How can a small protein hold on to a surface of strands, loops and helices where oily and aromatic side chains lie among charged ones? That is the problem posed by chloroplastic 30S ribosomal protein 3 from Euglenaceae. Every structure and outcome here is computed, with no binding experiment behind it.

Target: METNFIILRFLWLEKSIAVSLDYSVENNSFPLTEYYFWPQSDAWDDIRIFLENSTWITQSESIYLLNTLTEVINYWQDKNEHDLKNLENAIKLFTRVRFVNS

Starting minibinder: ERRPLTKEDFEELARAGEEYEELEQQLIEAFNRGDESSPPAPAEAAQPIVQKLQEIFQRAGARLRLRRR

Predicted complex (target, then binder):
Amino acid sequence: METNFIILRFLWLEKSIAVSLDYSVENNSFPLTEYYFWPQSDAWDDIRIFLENSTWITQSESIYLLNTLTEVINYWQDKNEHDLKNLENAIKLFTRVRFVNS
Amino acid sequence: ERRPLTKEDFEELARAGEEYEELEQQLIEAFNRGDESSPPAPAEAAQPIVQKLQEIFQRAGARLRLRRR
Repeated sequence: METNFIILRFLWLEKSIAVSLDYSVENNSFPLTEYYFWPQSDAWDDIRIFLENSTWITQSESIYLLNTLTEVINYWQDKNEHDLKNLENAIKLFTRVRFVNS
Repeated sequence: ERRPLTKEDFEELARAGEEYEELEQQLIEAFNRGDESSPPAPAEAAQPIVQKLQEIFQRAGARLRLRRR
């Protein structure tokens, strides 16, 4: 069964959480954006702008992705440390996203 | 009039994706070394690749859909 979907991809770092969008198709994955680094830049707004400019992505899909992005950023920001243990917990909680440095 | 992605579009995407993955690994290695005094070169170098990928999707007018139930 082939599925096409858009998924958030994260780098879990000590001073940042970086986010990119991936397009997955036929066992291939393609980055749709560069990595945007939170909080050094407003990564949430950068992803929002990309989604709004991408007419081939539905509004329902965009809302789902932005809500998920908010959840992950808040989770990362609420941690005192961003070590491997907290990354492992994030992976278990957010099964609908991808963490590259896991 | 929009059209779906062609075989050539997917081949171009695959090539660009491989280049991006190498830059991504370099970025991760730079952060692991703590090289944060300036913007990491792999992140800056990735922008033209990402722009090309976006242009392919927008030009082809592909109708991408979330997973069907």

What does E24K, a charge reversal in the binder's first helix, do in round 1?

Prediction: The design ranks worse, so the starting sequence stays. Neither version settles reliably on the target, leaving no contacts to explain the difference.

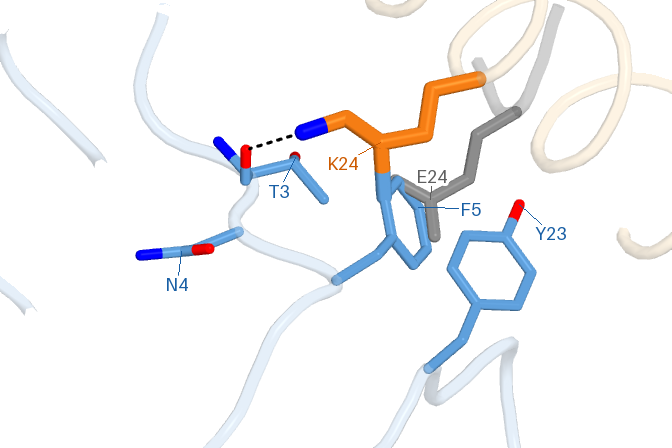
E24K near target F5 and Y23, with the old binder overlaid on the new pose (old side chain gray, new orange, target residues blue). Dashes in these pictures mark polar contacts in a single prediction; the discussion ignores those that don't recur across predictions.

What follows from the loop swap E36P with Q47R in the second helix?

Prediction: The modelled interface improves, and both are kept. A credible pose appears, with binder R47 forming a salt bridge to target E34, while P36 only grazes target S16 and Q40. Charge pairing is a plausible cause, though neither swap is tested alone.

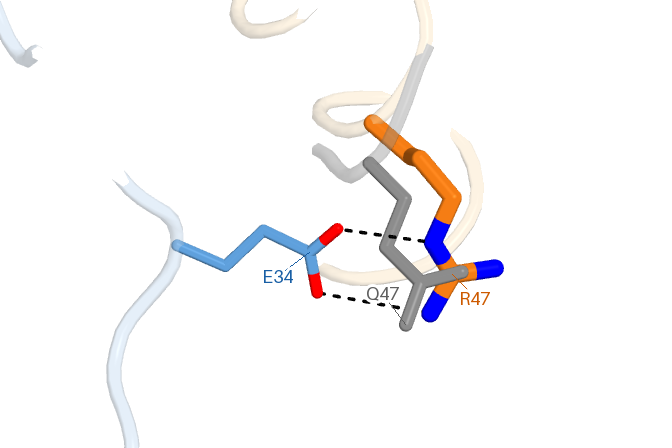
Q47R beside target E34.

How do F10K in the first helix and V50P in the second fare?

Prediction: The pair ranks far worse and is dropped. Binder F10 and V50 had rested against target V25 and T33, respectively; now no dependable pose remains. Putting charge at an oily contact could be responsible, as could proline's tendency to break helices.

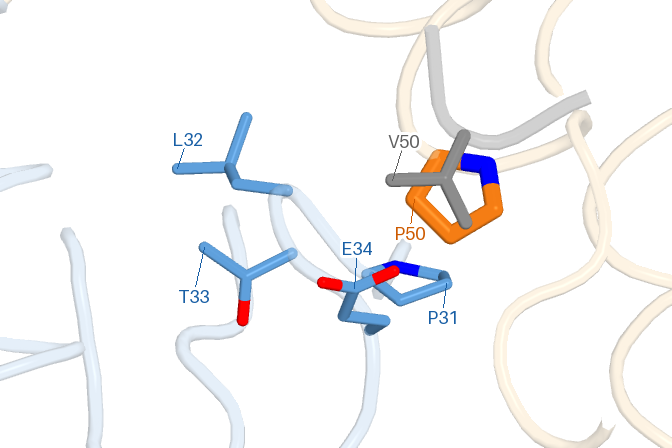
V50P near target P31, L32, T33 and E34.

What if the binder's opening loop takes E1S and R3I?

Prediction: The predicted effect is positive, giving the best design so far. Neither old residue had a steady partner. In a shifted pose, S1 hydrogen-bonds to target E61, while I3 nestles against target Y23 and W56 and makes a backbone hydrogen bond to Y23. Binder R2 also pairs with target E2. These gains apparently outweigh the packing lost by binder L64 and L66.

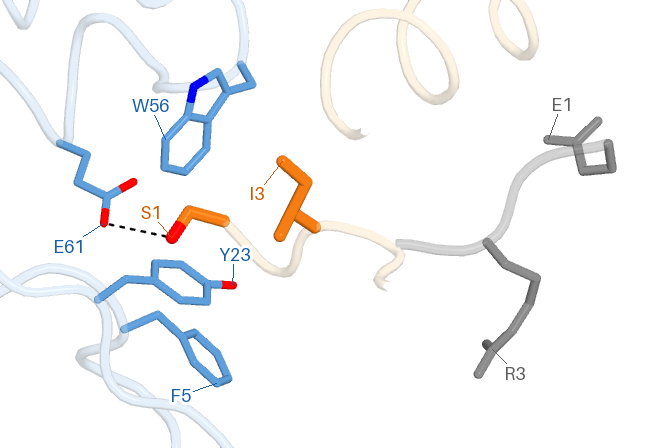
E1S and R3I near target Y23, W56 and E61, with the old binder overlaid on the new pose.

Does P36F, between the binder's helices, make a difference?

Prediction: The ranking hardly moves, and proline stays. Phenylalanine gives up packing against target F37 and Q40 and merely brushes target L13, suggesting that this loop position contributes little.

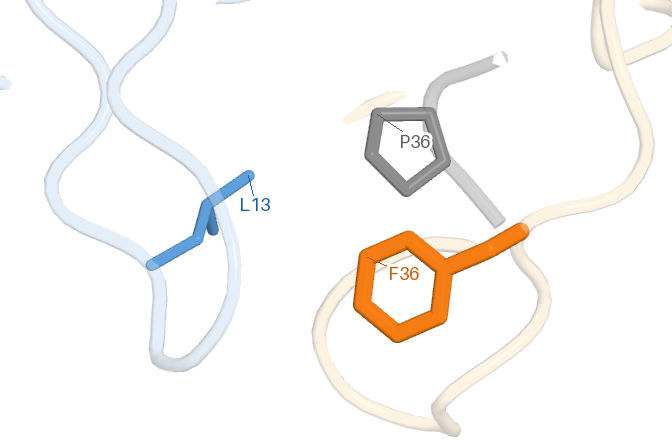
P36F near target L13, with the old binder overlaid on the new pose.

What does round 6 bring, with A14K in the first helix and G61L in the second?

Prediction: The pair is expected to enhance affinity and carries forward. Leucine lies against target W56, which glycine scarcely reached, while position 14 stays peripheral. Covering that ring may help, but other contacts change too: binder R2 gains hydrogen bonds to target Y23 and W56 and loses its salt bridge, and binder Q54 and F57 lose some packing.

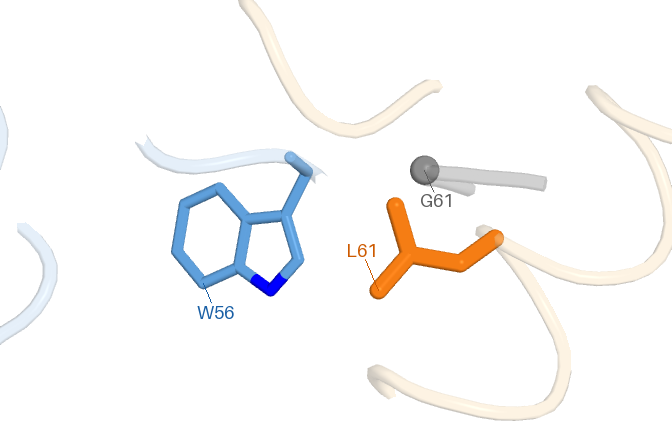
G61L beside target W56.

And I3L in the opening loop with R47V in the second helix?

Prediction: The modelled interface deteriorates sharply, so neither stays. Leucine still meets target Y23 and W56 but lacks the backbone hydrogen bond, and binder R2 loses its bond to target W56. Valine cannot maintain the salt bridge with target E34. Either swap could account for the drop.

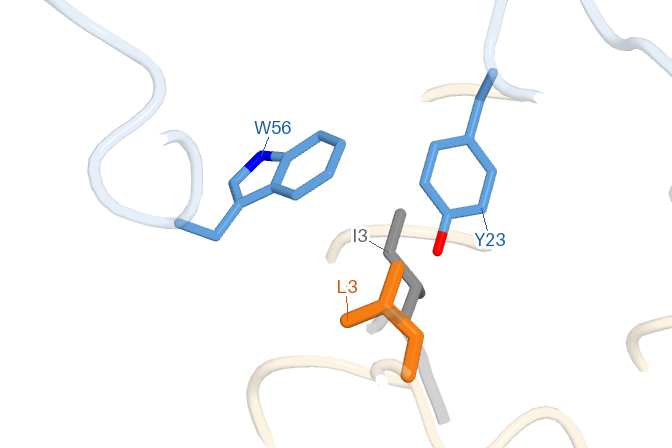
I3L beside target Y23 and W56.

How does I3V fare alongside I28M in the first helix?

Prediction: This design ranks worse, and both isoleucines remain. Valine preserves the contacts of position 3, but neighbouring R2 loses its hydrogen bonds to target Y23 and W56. Methionine keeps target L11 and trades target N101 for V100. A less securely seated opening loop is one possible explanation.

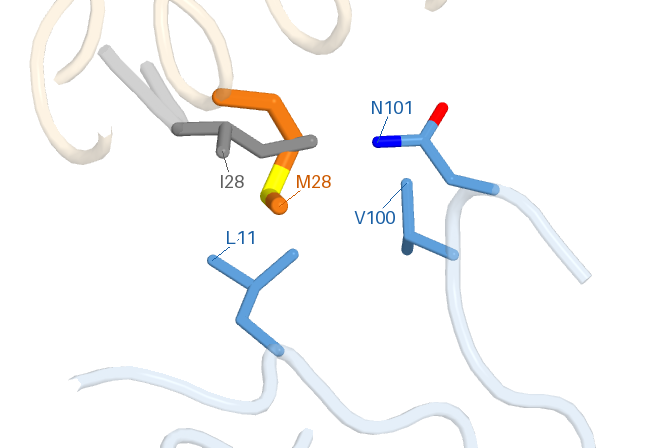
I28M among target L11, V100 and N101.

What comes of L53F in the second helix?

Prediction: The predicted effect is neutral, and leucine is retained. The ring adds target F30 to the existing contact with P31, while binder R2 lets go of target W56. These changes may cancel.

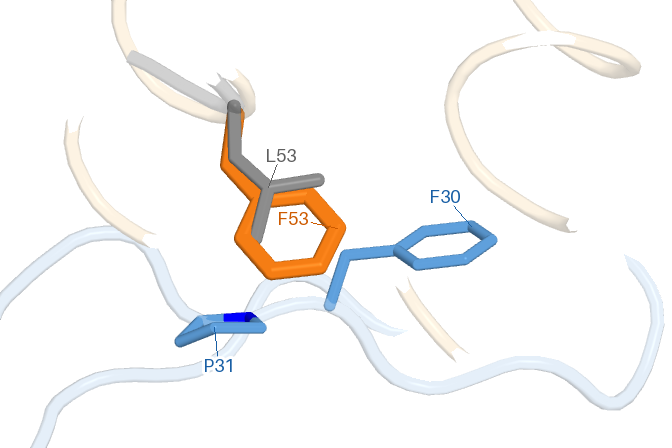
L53F beside target F30 and P31.

What about L61Q and R65K, both in the second helix?

Prediction: Together they are expected to reduce affinity and are discarded. Glutamine still meets target W56 and hydrogen-bonds to target T55, which K65 skims; R65 had no steady partner. However, binder R2 loses hydrogen bonds and binder F57 leaves target F30. The new polar contact apparently does not compensate.

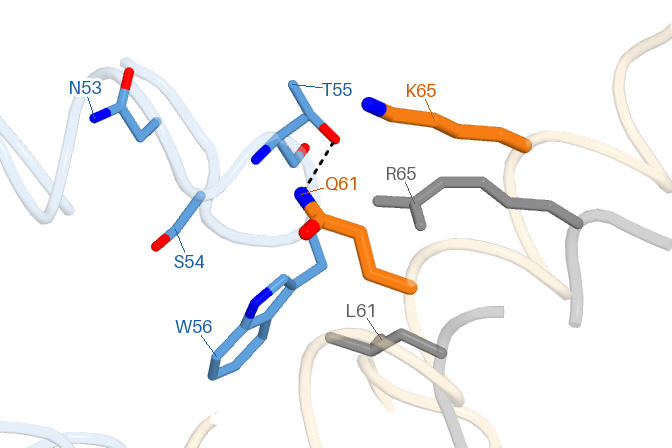
L61Q and R65K near target T55 and W56.

In round 11, what does F31L do in the first helix?

Prediction: It ranks better and becomes the best design so far. Both side chains sit against target L13 and F37, so the contacts do not explain the gain. The smaller leucine may simply fit this oily patch more comfortably.

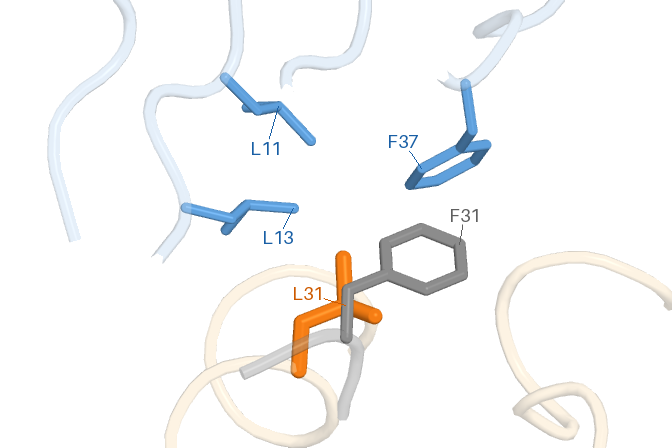
F31L among target L11, L13 and F37.

What happens when the first helix takes F10T and E24V?

Prediction: The predicted effect is negative, and both are set aside. Threonine loses the ring's contacts with target E26, N28 and F30. Valine stays against target Y35 but can neither hydrogen-bond to it nor pair with target R9. Binder E21 picks up a salt bridge to R9, seemingly too little to make up for these losses.

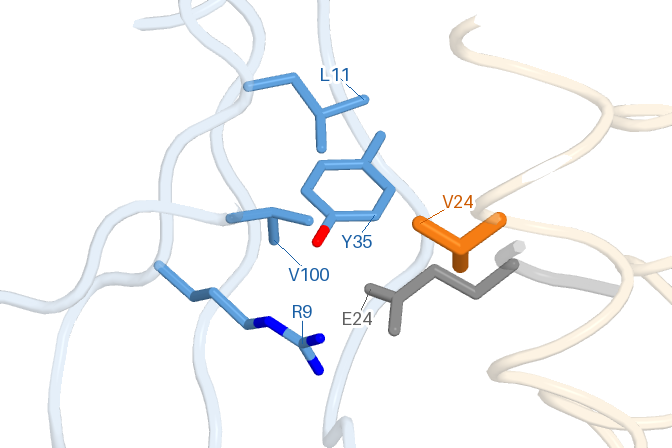
E24V near target R9, L11, Y35 and V100.

And F10L on its own?

Prediction: The design ranks about level, so phenylalanine stays. Leucine leans on target V25 instead of E26, N28 and F30, which suggests that a sizeable hydrophobic side chain can serve here without being aromatic.

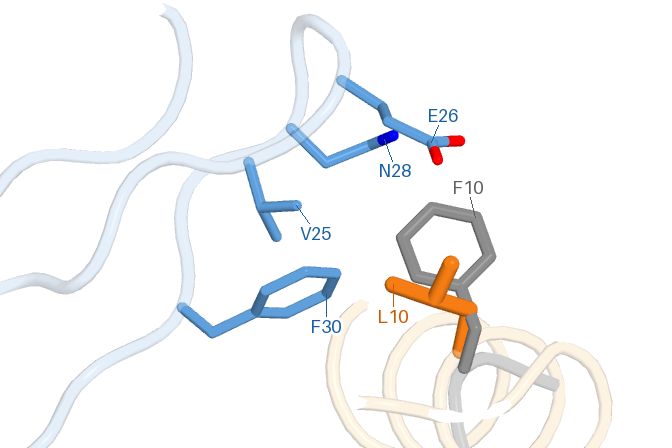
F10L near target V25, E26, N28 and F30.

Where do K14L in the first helix and L61Y in the second lead?

Prediction: The modelled interface deteriorates, and neither is adopted. L14 sits more fully against target F30 than lysine did, and tyrosine keeps the contact with target W56. These contacts offer no clear reason for the decline.

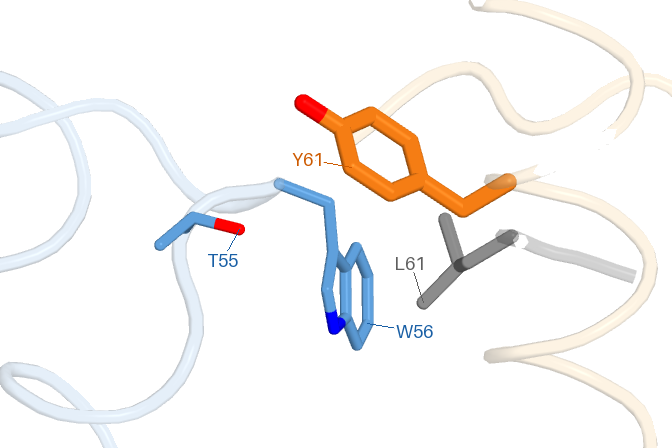
L61Y beside target T55 and W56.

What does F57Y, adding a hydroxyl in the second helix, change?

Prediction: This swap is expected to enhance affinity and is kept. The ring still lies against target Y23 and L32, loses target F30, and now hydrogen-bonds to the backbone of target P31. The hydroxyl probably satisfies a polar backbone group beside the hydrophobic contact.

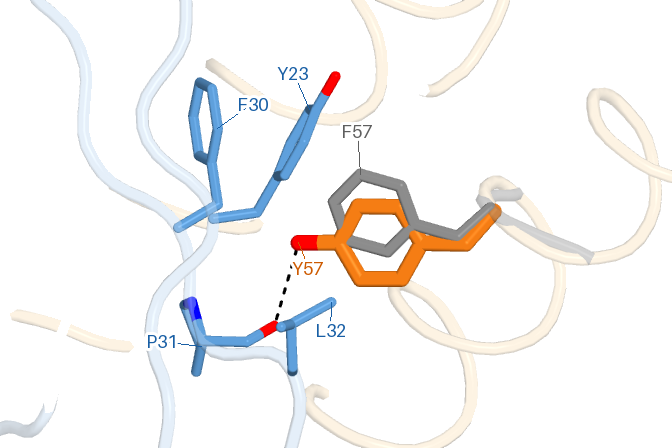
F57Y among target Y23, F30, P31 and L32.

How does the opening loop respond to R2H?

Prediction: The ranking is essentially unchanged, and arginine remains. Histidine gives up hydrogen bonds to target Y23 and W56 and a salt bridge with target E61. Binder S1 moves from target Y23 to W56 and E61, perhaps making up the difference.

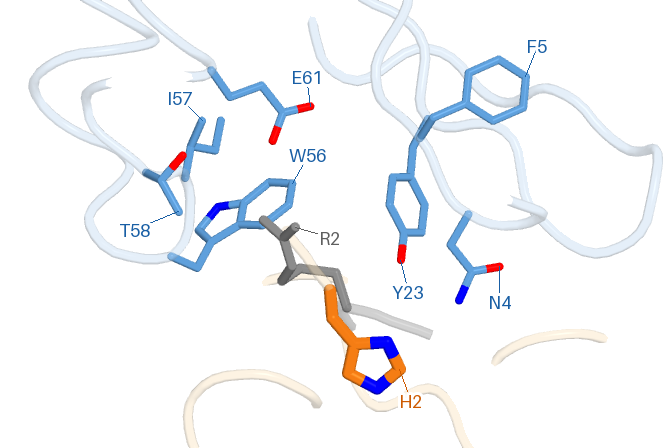
R2H near target N4, Y23, W56 and E61.

The best design overall carries E1S, R3I, A14K, F31L, E36P, Q47R, F57Y and G61L. It ranks far better than the start and has a confidently predicted interface.

Final sequence: SRIPLTKEDFEELKRAGEEYEELEQQLIEALNRGDPSSPPAPAEAARPIVQKLQEIYQRALARLRLRRR

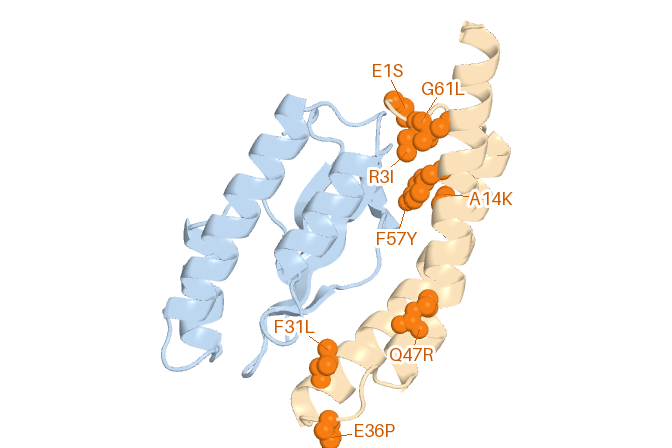
The final complex, with the target pale blue, the binder pale orange and side chains that differ from the start as orange spheres.

What, then, does this target want from a binder?

The predictions favor hydrophobic cover for target Y23 and W56, supplied by binder I3, Y57 and L61, with hydrogen bonds from the opening loop to target Y23 and from binder Y57 and Q54 to the target backbone. They also favor a large nonpolar residue at binder position 10, near target V25 and F30, and leucine over phenylalanine at position 31, against target L13 and F37. Binder I28, V50 and L53 extend the packing. Complementary charges complete the modelled interface, with binder E24 facing target R9 and binder R47 facing target E34.

The predictions argue against valine at those charged positions, polar residues at binder position 10, proline at 50, and replacing I3 or L61, although each warning comes from paired swaps. Extra aromatic bulk at binder positions 36 and 53 brings no predicted benefit.